Scientist: The target is an RNA-binding S4 domain protein from Acholeplasma: MNEFKINGDHITISQLLKVLDYVVSGGETKYFLLENECLLNESPIYEKNKKIRVGDIVTINGKRFLMI

The starting binder is a nanobody: EVQLVESGGGLVQPGGSLTLSCAASGSISNFLVLAWYRQAPGKKRELVAGINSDGNVGPMDSVKGRFTISRDNAKNSVYLQMNSLRAEDTAVYYCAAFRPEGLELEDYWGQGTLVTVSS

Predicted complex (target, then binder):
């Protein structure tokens, strides 16, 4: 399982995917969410501005990230 | 093997307060994140509040200002102070802890404590 440290109150899924190099720009996030498995605490992520906070577990195509 | 046991759940009226406790069978000082999750009937489990080694507290928006997570490393305990309770806070509340194990993270979960908010 991988770790990701959040600076501040939250990070959006769009920002997370960009920082993790899954997408180049925020515009790509909607297509990425449609074509890939992206879960927040075992629930599918539907919107690019979904907020992610310390203690959340994000799953991207089976790879788990713990938000610290 | 660390075990987590929640307590403090129960029946409370809207506007009331509860303190949930999570006792660990071992030291909690090495965990990267300690958290409270909840699961209401028919819903998926959701994060309520988390605390990391920096002491950062990140409660979900719907409970912000009402719920506070804290830890006491000397007592190997994690707490959730719940104020201004509402019917929608009714759920089973789970304590969770995450720590490094080689190249992986180990996650530990309690069995849950039921909180019912009803008039």
């Amino acid at each position: 399982m991988n770790e990701f440290k959040i600076n501040g109150d939250h990070i959006t899924i769009s920002q997370l995917l960009k920082v993790l190099d899954y997408v180049v720009s925020g515009g790509e996030t909607k297509y990425f969410l449609l074509e890939n498995e992206c879960l927040l605490n075992e629930s599918p992520i539907y919107e690019k501005n979904k907020k992610i906070r310390v203690g959340d577990i994000v799953t991207i195509n089976g790879k788990r990230f713990l938000m610290i | 093997e660390v075990q987590l046991v929640e307590s403090g759940g129960g029946l409370v009226q809207p506007g009331g307060s509860l303190t949930l406790s999570c006792a660990a069978s071992g030291s909690i000082s090495n965990f990267l994140v300690l958290a409270w999750y909840r699961q209401a009937p028919g819903k998926k489990r959701e994060l309520v509040a988390g605390i990391n080694s920096d002491g950062n507290v990140g409660p979900m928006d719907s409970v912000k200002g009402r719920f506070t997570i804290s830890r006491d490393n000397a007592k190997n305990s994690v707490y959730l102070q719940m104020n201004s309770l509402r019917a929608e806070d009714t759920a089973v509340y789970y304590c969770a802890a995450f720590r490094p194990e080689g190249l992986e993270l180990e996650d530990y979960w309690g069995q849950g404590t039921l909180v019912t908010v009803s008039s």

Numbering is sequential along each chain, with no antibody scheme. How does the binder sit?

Colleague: All the structures and outcomes here are computed, not measured. Binder V33, N52, F98 and L105 cover a hydrophobic surface made of target M1, V54, I57, L66 and I68. From the framework, Y37 hydrogen-bonds to the backbone of target G55, and L47 rests on target G55 and D56. Salt bridges join binder D54 to target K5, binder D61 to target K51 and R53, and binder K64 to target D9.

Scientist: Take L32->K, N56->R, F98->I and L103->G together. L32 rests on target E3 and F98 on target I57 and L66, while N56 grazes target I6 and V54, and L103 target M1. Is this mutant better, worse or the same?

Colleague: Worse, by prediction, so the start remains the incumbent, our best so far. The mutant has no reliable placement. Losing the aromatic ring may cost packing, but no single substitution can be blamed.

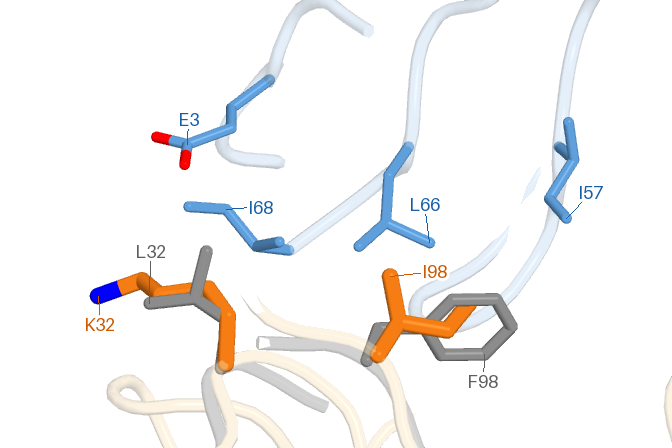
L32->K and F98->I on the earlier pose, with old side chains gray, new ones orange, and target E3, I57, L66 and I68 blue. Throughout, dashed lines are the polar contacts of just the one model drawn; the description keeps to bonds found in a majority of the models.

Scientist: Is F98->L alone, at that contact with target I57 and L66, a favourable change?

Colleague: No, it is predicted to be unfavourable, and its contacts are uncertain. Leucine is still hydrophobic, but probably covers less of this patch than the ring does.

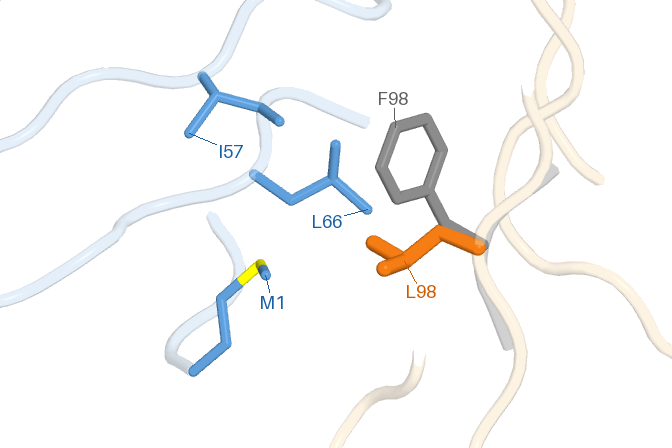
F98->L on the earlier pose, beside target M1, I57 and L66.

Scientist: Should I prioritize L32->H, N56->R, P59->Y and F98->I? P59 brushes target R53, and the others touch the target as before.

Colleague: No, predicted binding falls sharply, with no dependable pose. Position 98 again loses its ring, and arginine and tyrosine add bulk that may not fit, though their effects can't be separated.

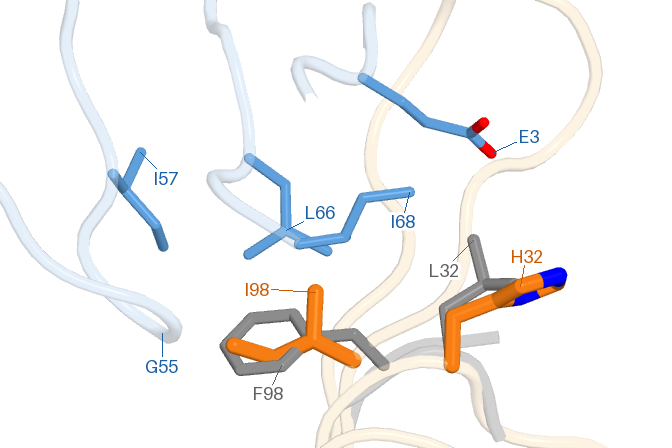
L32->H and F98->I on the earlier pose, near target E3, I57, L66 and I68.

Scientist: G50 and I51 skim target V54, D54 pairs with target K5, and L105 lies on target M1 and L66. Does combining G50->A, I51->V, D54->T and L105->I reduce affinity?

Colleague: Yes, modelled affinity seems to decrease, and the new interface is unresolved. Threonine cannot keep the salt bridge, which is one plausible cost. Isoleucine also branches closer to the backbone than leucine and may fit differently.

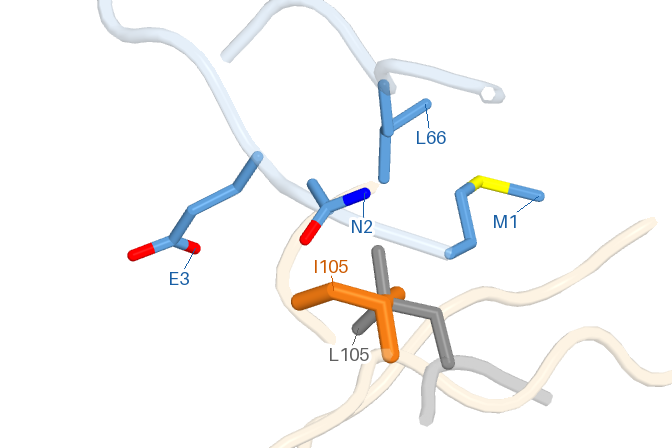
L105->I with target M1, N2, E3 and L66.

Scientist: Does F98->M, replacing the ring on target I57 and L66, enhance affinity over the incumbent?

Colleague: No, computed affinity is diminished, and no trustworthy pose emerges. As with leucine, an aliphatic chain seems a poor replacement for the broad ring in these surroundings.

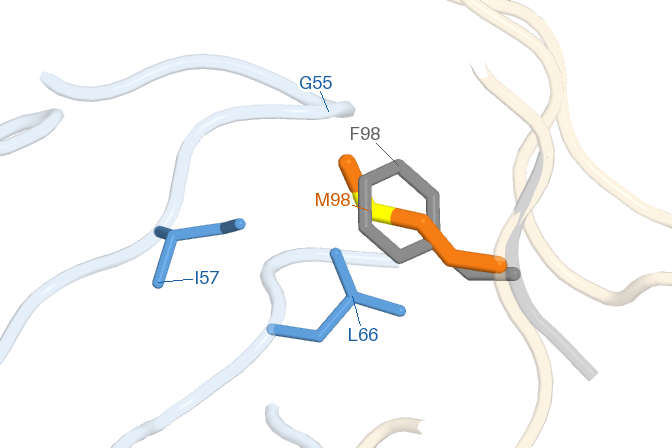
F98->M on the earlier pose, beside target G55, I57 and L66.

Scientist: Suppose I order V33->F, I51->L, G58->K and L105->Y. V33 nestles against target V54, L66 and I68, and L105 against target M1 and L66. I51 and G58 graze target V54, with G58 also near target R53. Better or worse?

Colleague: Much worse in the prediction, which can't place it reliably. Aromatic rings at 33 and 105 may overfill spaces that suit smaller hydrophobic groups.

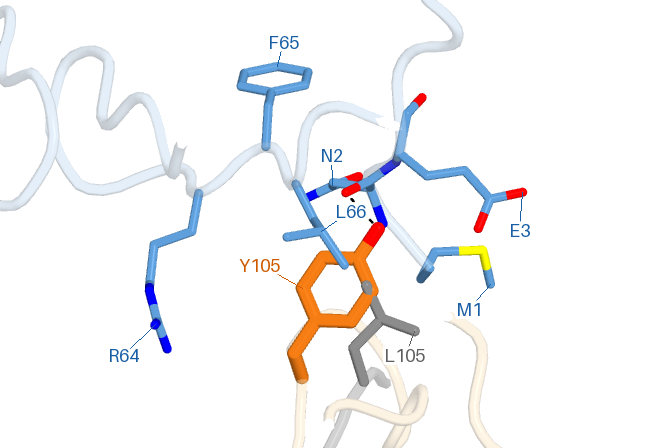
L105->Y with target M1, E3, R64, F65 and L66.

Scientist: How does V33->T alone compare, at that contact with target V54, L66 and I68?

Colleague: It is predicted to bind worse, and its contacts are unclear. Threonine has nearly valine's shape but swaps a methyl for a hydroxyl. Burying that polar group against hydrophobic side chains probably means shedding water with little in return.

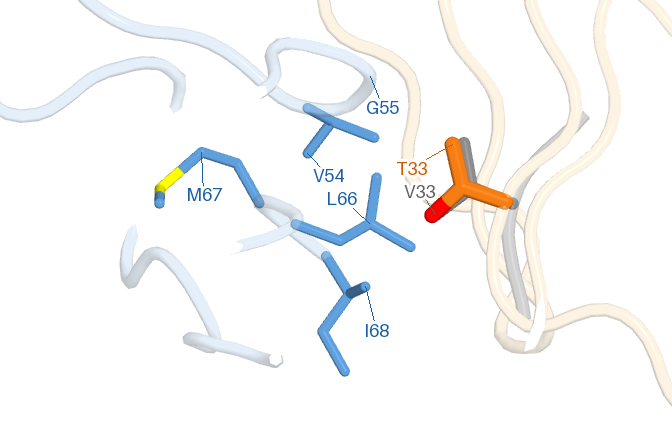
V33->T with target V54, G55, L66 and I68.

Scientist: Is V33->L with G50->I, N52->Y and L105->R favourable? N52 leans on target I68, G50 skims target V54, and V33 and L105 both meet target L66.

Colleague: No, it is computed to be strongly unfavourable, without a settled pose. Every substitution adds size, and arginine puts charge at a hydrophobic contact, so crowding and polarity could both contribute.

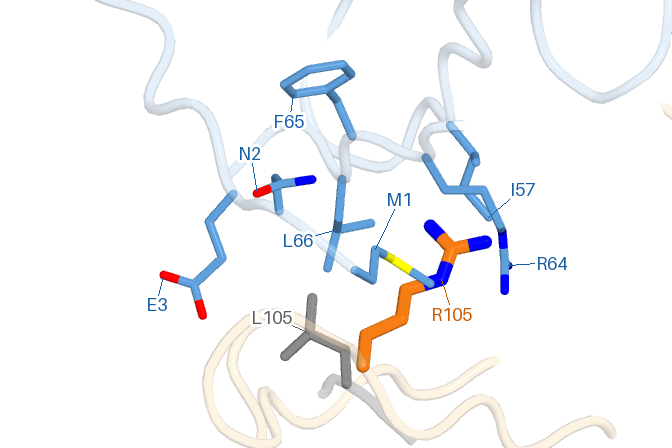
L105->R on the earlier pose, near target M1, E3, I57, R64 and L66.

Scientist: Would you prioritize V33->L, G50->Y, N56->I and L105->Y? The first three original residues all reach target V54, G50 and N56 only lightly, while L105 covers target M1 and L66.

Colleague: No, expected binding falls, and the start is still the incumbent. The geometry is uncertain, but larger side chains may again hold the surfaces apart.

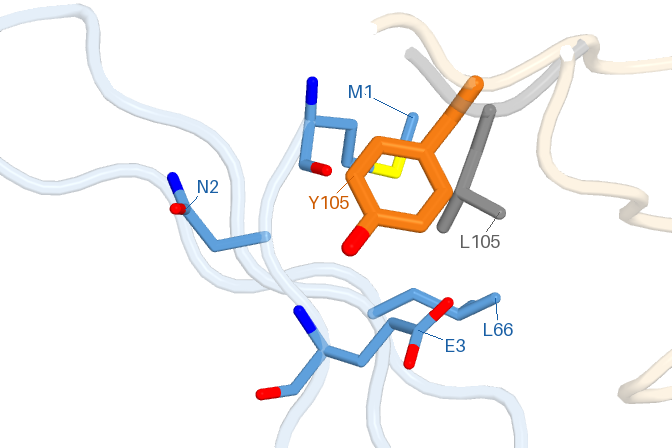
L105->Y on the earlier pose, near target M1, N2, E3 and L66.

Scientist: P100, in CDR3, has no consistent contact with the target. Does P100->V reduce affinity?

Colleague: No, predicted affinity seems to increase, and this becomes the incumbent. V100 packs against target M1, and over in CDR2, binder N56 gains hydrogen bonds to the backbone of target I6 and G8. Valine offers hydrophobic surface and lifts proline's backbone constraint, which may let the binder settle more closely.

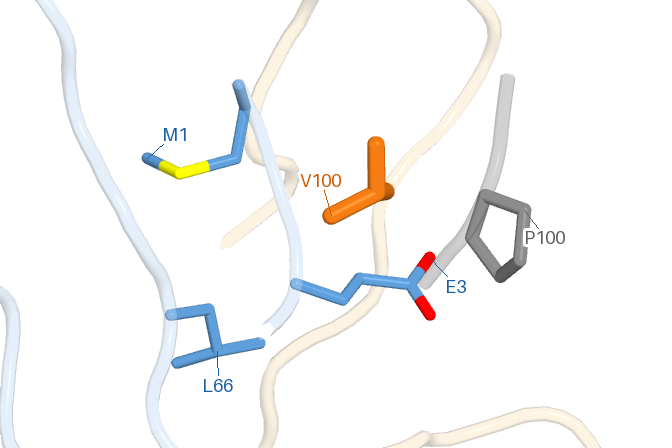
P100->V with target M1, E3 and L66.

Scientist: With V100 carried forward, binder L103 hydrogen-bonds to target M1, backbone to backbone. Does L103->I enhance affinity?

Colleague: No, modelled affinity is comparable, so leucine stays. I103 makes the same bond, which uses no side-chain atoms, and that probably explains the indifference.

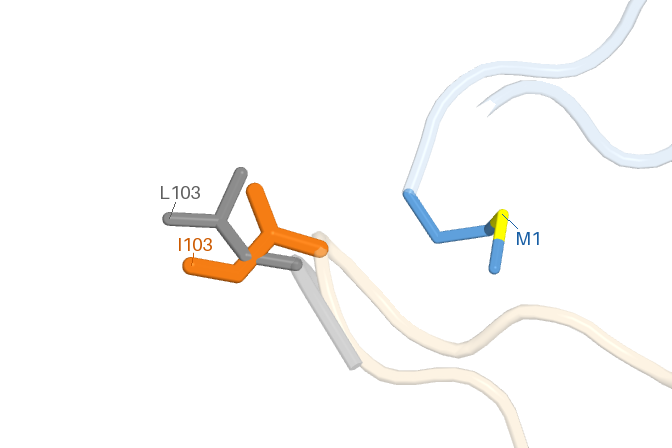
L103->I beside target M1.

Scientist: What if I order V33->L, D54->G, F98->L and V100->L? V33 now touches target V54, G55, L66 and I68. D54 pairs with target K5, F98 rests on target L66, and V100 on target M1.

Colleague: Predicted binding drops steeply, leaving no credible pose. Glycine removes the charge that pairs with target K5, while the hydrophobic contacts are reshaped all at once. Any of these could matter.

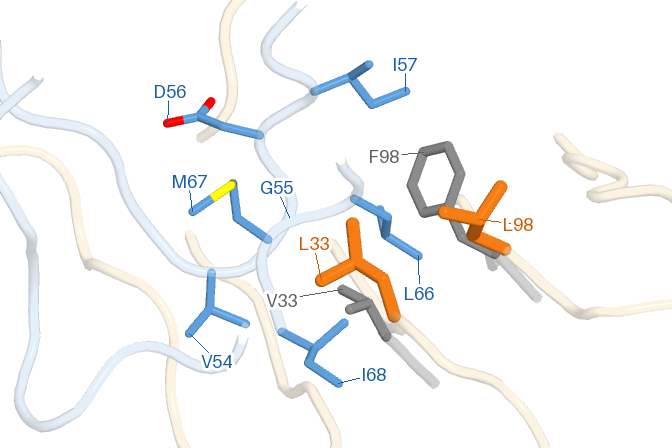
V33->L and F98->L on the earlier pose, near target V54, G55, I57, L66 and I68.

Scientist: Binder V57 only brushes target G8 and D9. Is V57->T better, worse or the same?

Colleague: Better, by prediction, so T57 joins V100 in the incumbent. Threonine brushes the same residues just as lightly, so the contacts don't explain the gain.

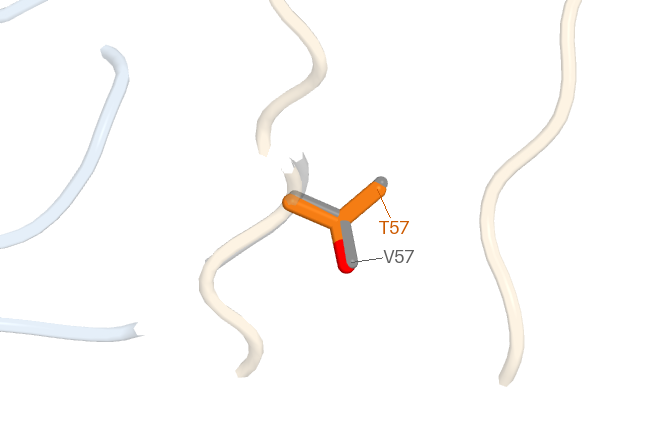
V57->T, with no target residue close enough to draw.

Scientist: Is it favourable to combine L32->Q, F98->L, V100->I and L103->G? L32 now lies on target E3 and L66, F98 on target L66 and V100 on target M1, and L103 has its backbone bond to that methionine.

Colleague: Yes, it is predicted to be favourable, and all four enter the incumbent. Q32 hydrogen-bonds to target E3, I100 spreads across target M1, N2, E3 and L66, L98 still meets target L66, and G103 keeps the backbone bond. F98->L alone is unfavourable in the starting design, so perhaps the larger I100 makes up for the missing ring. No substitution is isolated, though, and the credit belongs to the set.

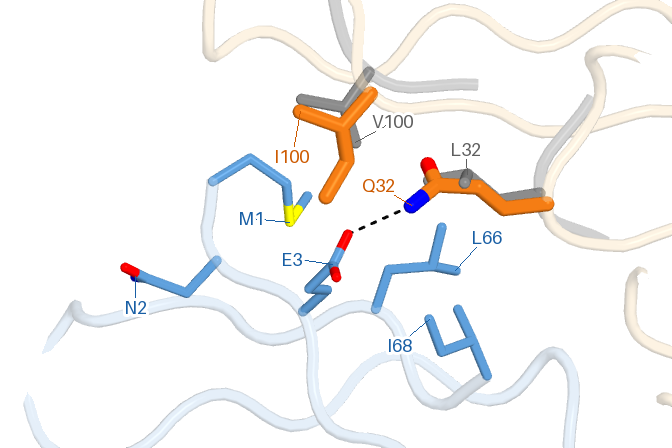
V100->I and L32->Q with target M1, N2, E3, L66 and I68.

Scientist: Should I prioritize Q32->E, changing the residue that hydrogen-bonds to target E3?

Colleague: There's no particular reason to, as expected binding is about unchanged, and Q32 stays. E32 lies against target E3 despite their like charges, and binder L47 loses its contact with target D56. The tolerance suggests that glutamine's hydrogen bond is not essential.

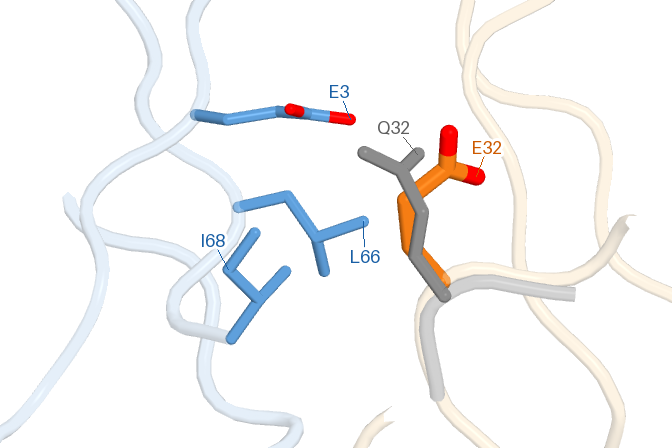
Q32->E with target E3, L66 and I68.

Scientist: N52 leans on target I68. Does N52->P reduce affinity?

Colleague: Yes, computed affinity seems to decrease greatly, and the mutant can't be placed with confidence. Proline restricts the backbone and removes its amide hydrogen, which may distort CDR2 and its neighbouring polar contacts.

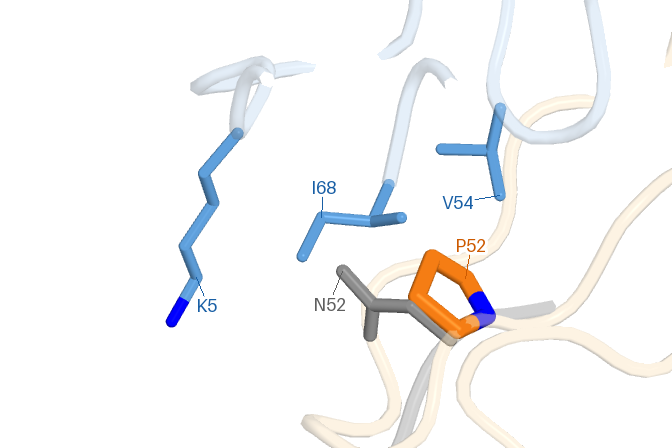
N52->P on the earlier pose, near target K5, V54 and I68.

Scientist: Does combining G50->Y, D54->L, G58->R and G103->R enhance affinity? G50 skims target V54, D54 pairs with target K5, G58 grazes target D9 and R53, and G103 bonds to the backbone of target M1.

Colleague: No, predicted affinity is greatly diminished, with no clear arrangement. Leucine cannot form the salt bridge, and large side chains replacing glycines may crowd the interface or strain the loops.

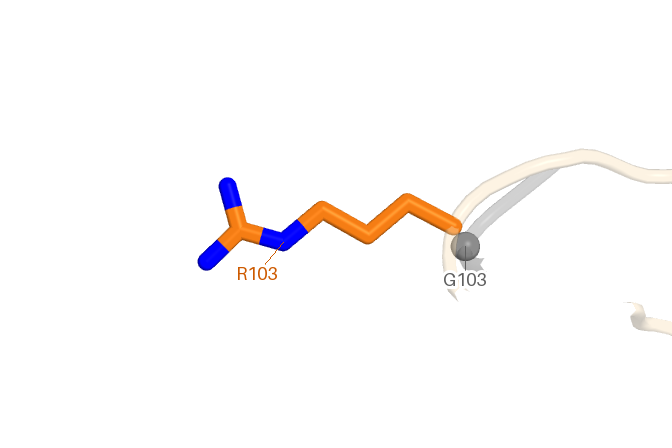
G103->R on the earlier pose, with no target residue close enough to draw.

Scientist: The binder's own G55 makes no lasting target contact. If I order G55->D, does it bind better or worse?

Colleague: Far worse, according to the prediction, and there is no firm pose or lost direct contact to explain it. The CDR2 turn may need backbone angles that favour glycine, or may not tolerate another negative charge beside binder D54.

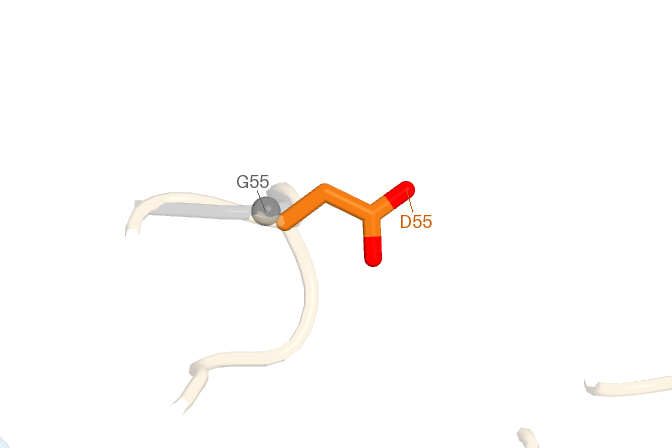
G55->D on the earlier pose, with no target residue close enough to draw.

Scientist: Which design is best overall?

Colleague: The incumbent carrying L32->Q, V57->T, F98->L, P100->I and L103->G. It ranks far above the start, with a confidently predicted interface: EVQLVESGGGLVQPGGSLTLSCAASGSISNFQVLAWYRQAPGKKRELVAGINSDGNTGPMDSVKGRFTISRDNAKNSVYLQMNSLRAEDTAVYYCAALRIEGGELEDYWGQGTLVTVSS

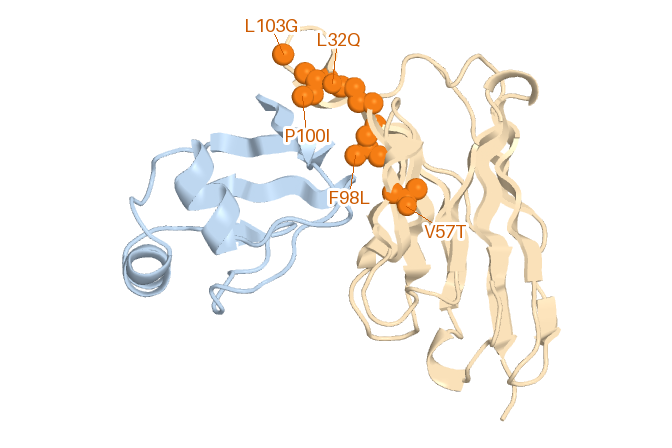
The final complex, with the target pale blue, the binder pale orange, and side chains that differ from the start as orange spheres.

Scientist: So what does this target want from a binder?

Colleague: The predictions favour closely fitted hydrophobic side chains in the middle: binder V33 on target V54, L66 and I68, and binder L98, I100 and L105 over target L66 and M1. Position 98 depends on context. Phenylalanine beats leucine and methionine in the starting design, yet leucine is accommodated alongside Q32, I100 and G103.

Around that core, the favoured design keeps acidic D54 facing target K5, acidic D61 facing target K51 and R53, and basic K64 facing target D9, while binder Y37 and N56 hydrogen-bond to the target's backbone. None of these is tested alone. Binder position 57 prefers threonine to valine, and 32 and 103 allow some variety.

The predictions argue against threonine at binder position 33, proline at 52 or 100, and aspartate in place of glycine at 55. Mutants that add bulk at 33, 50 or 58, replace L105, or remove the charge at 54 also fare poorly, although that evidence comes only from combined substitutions.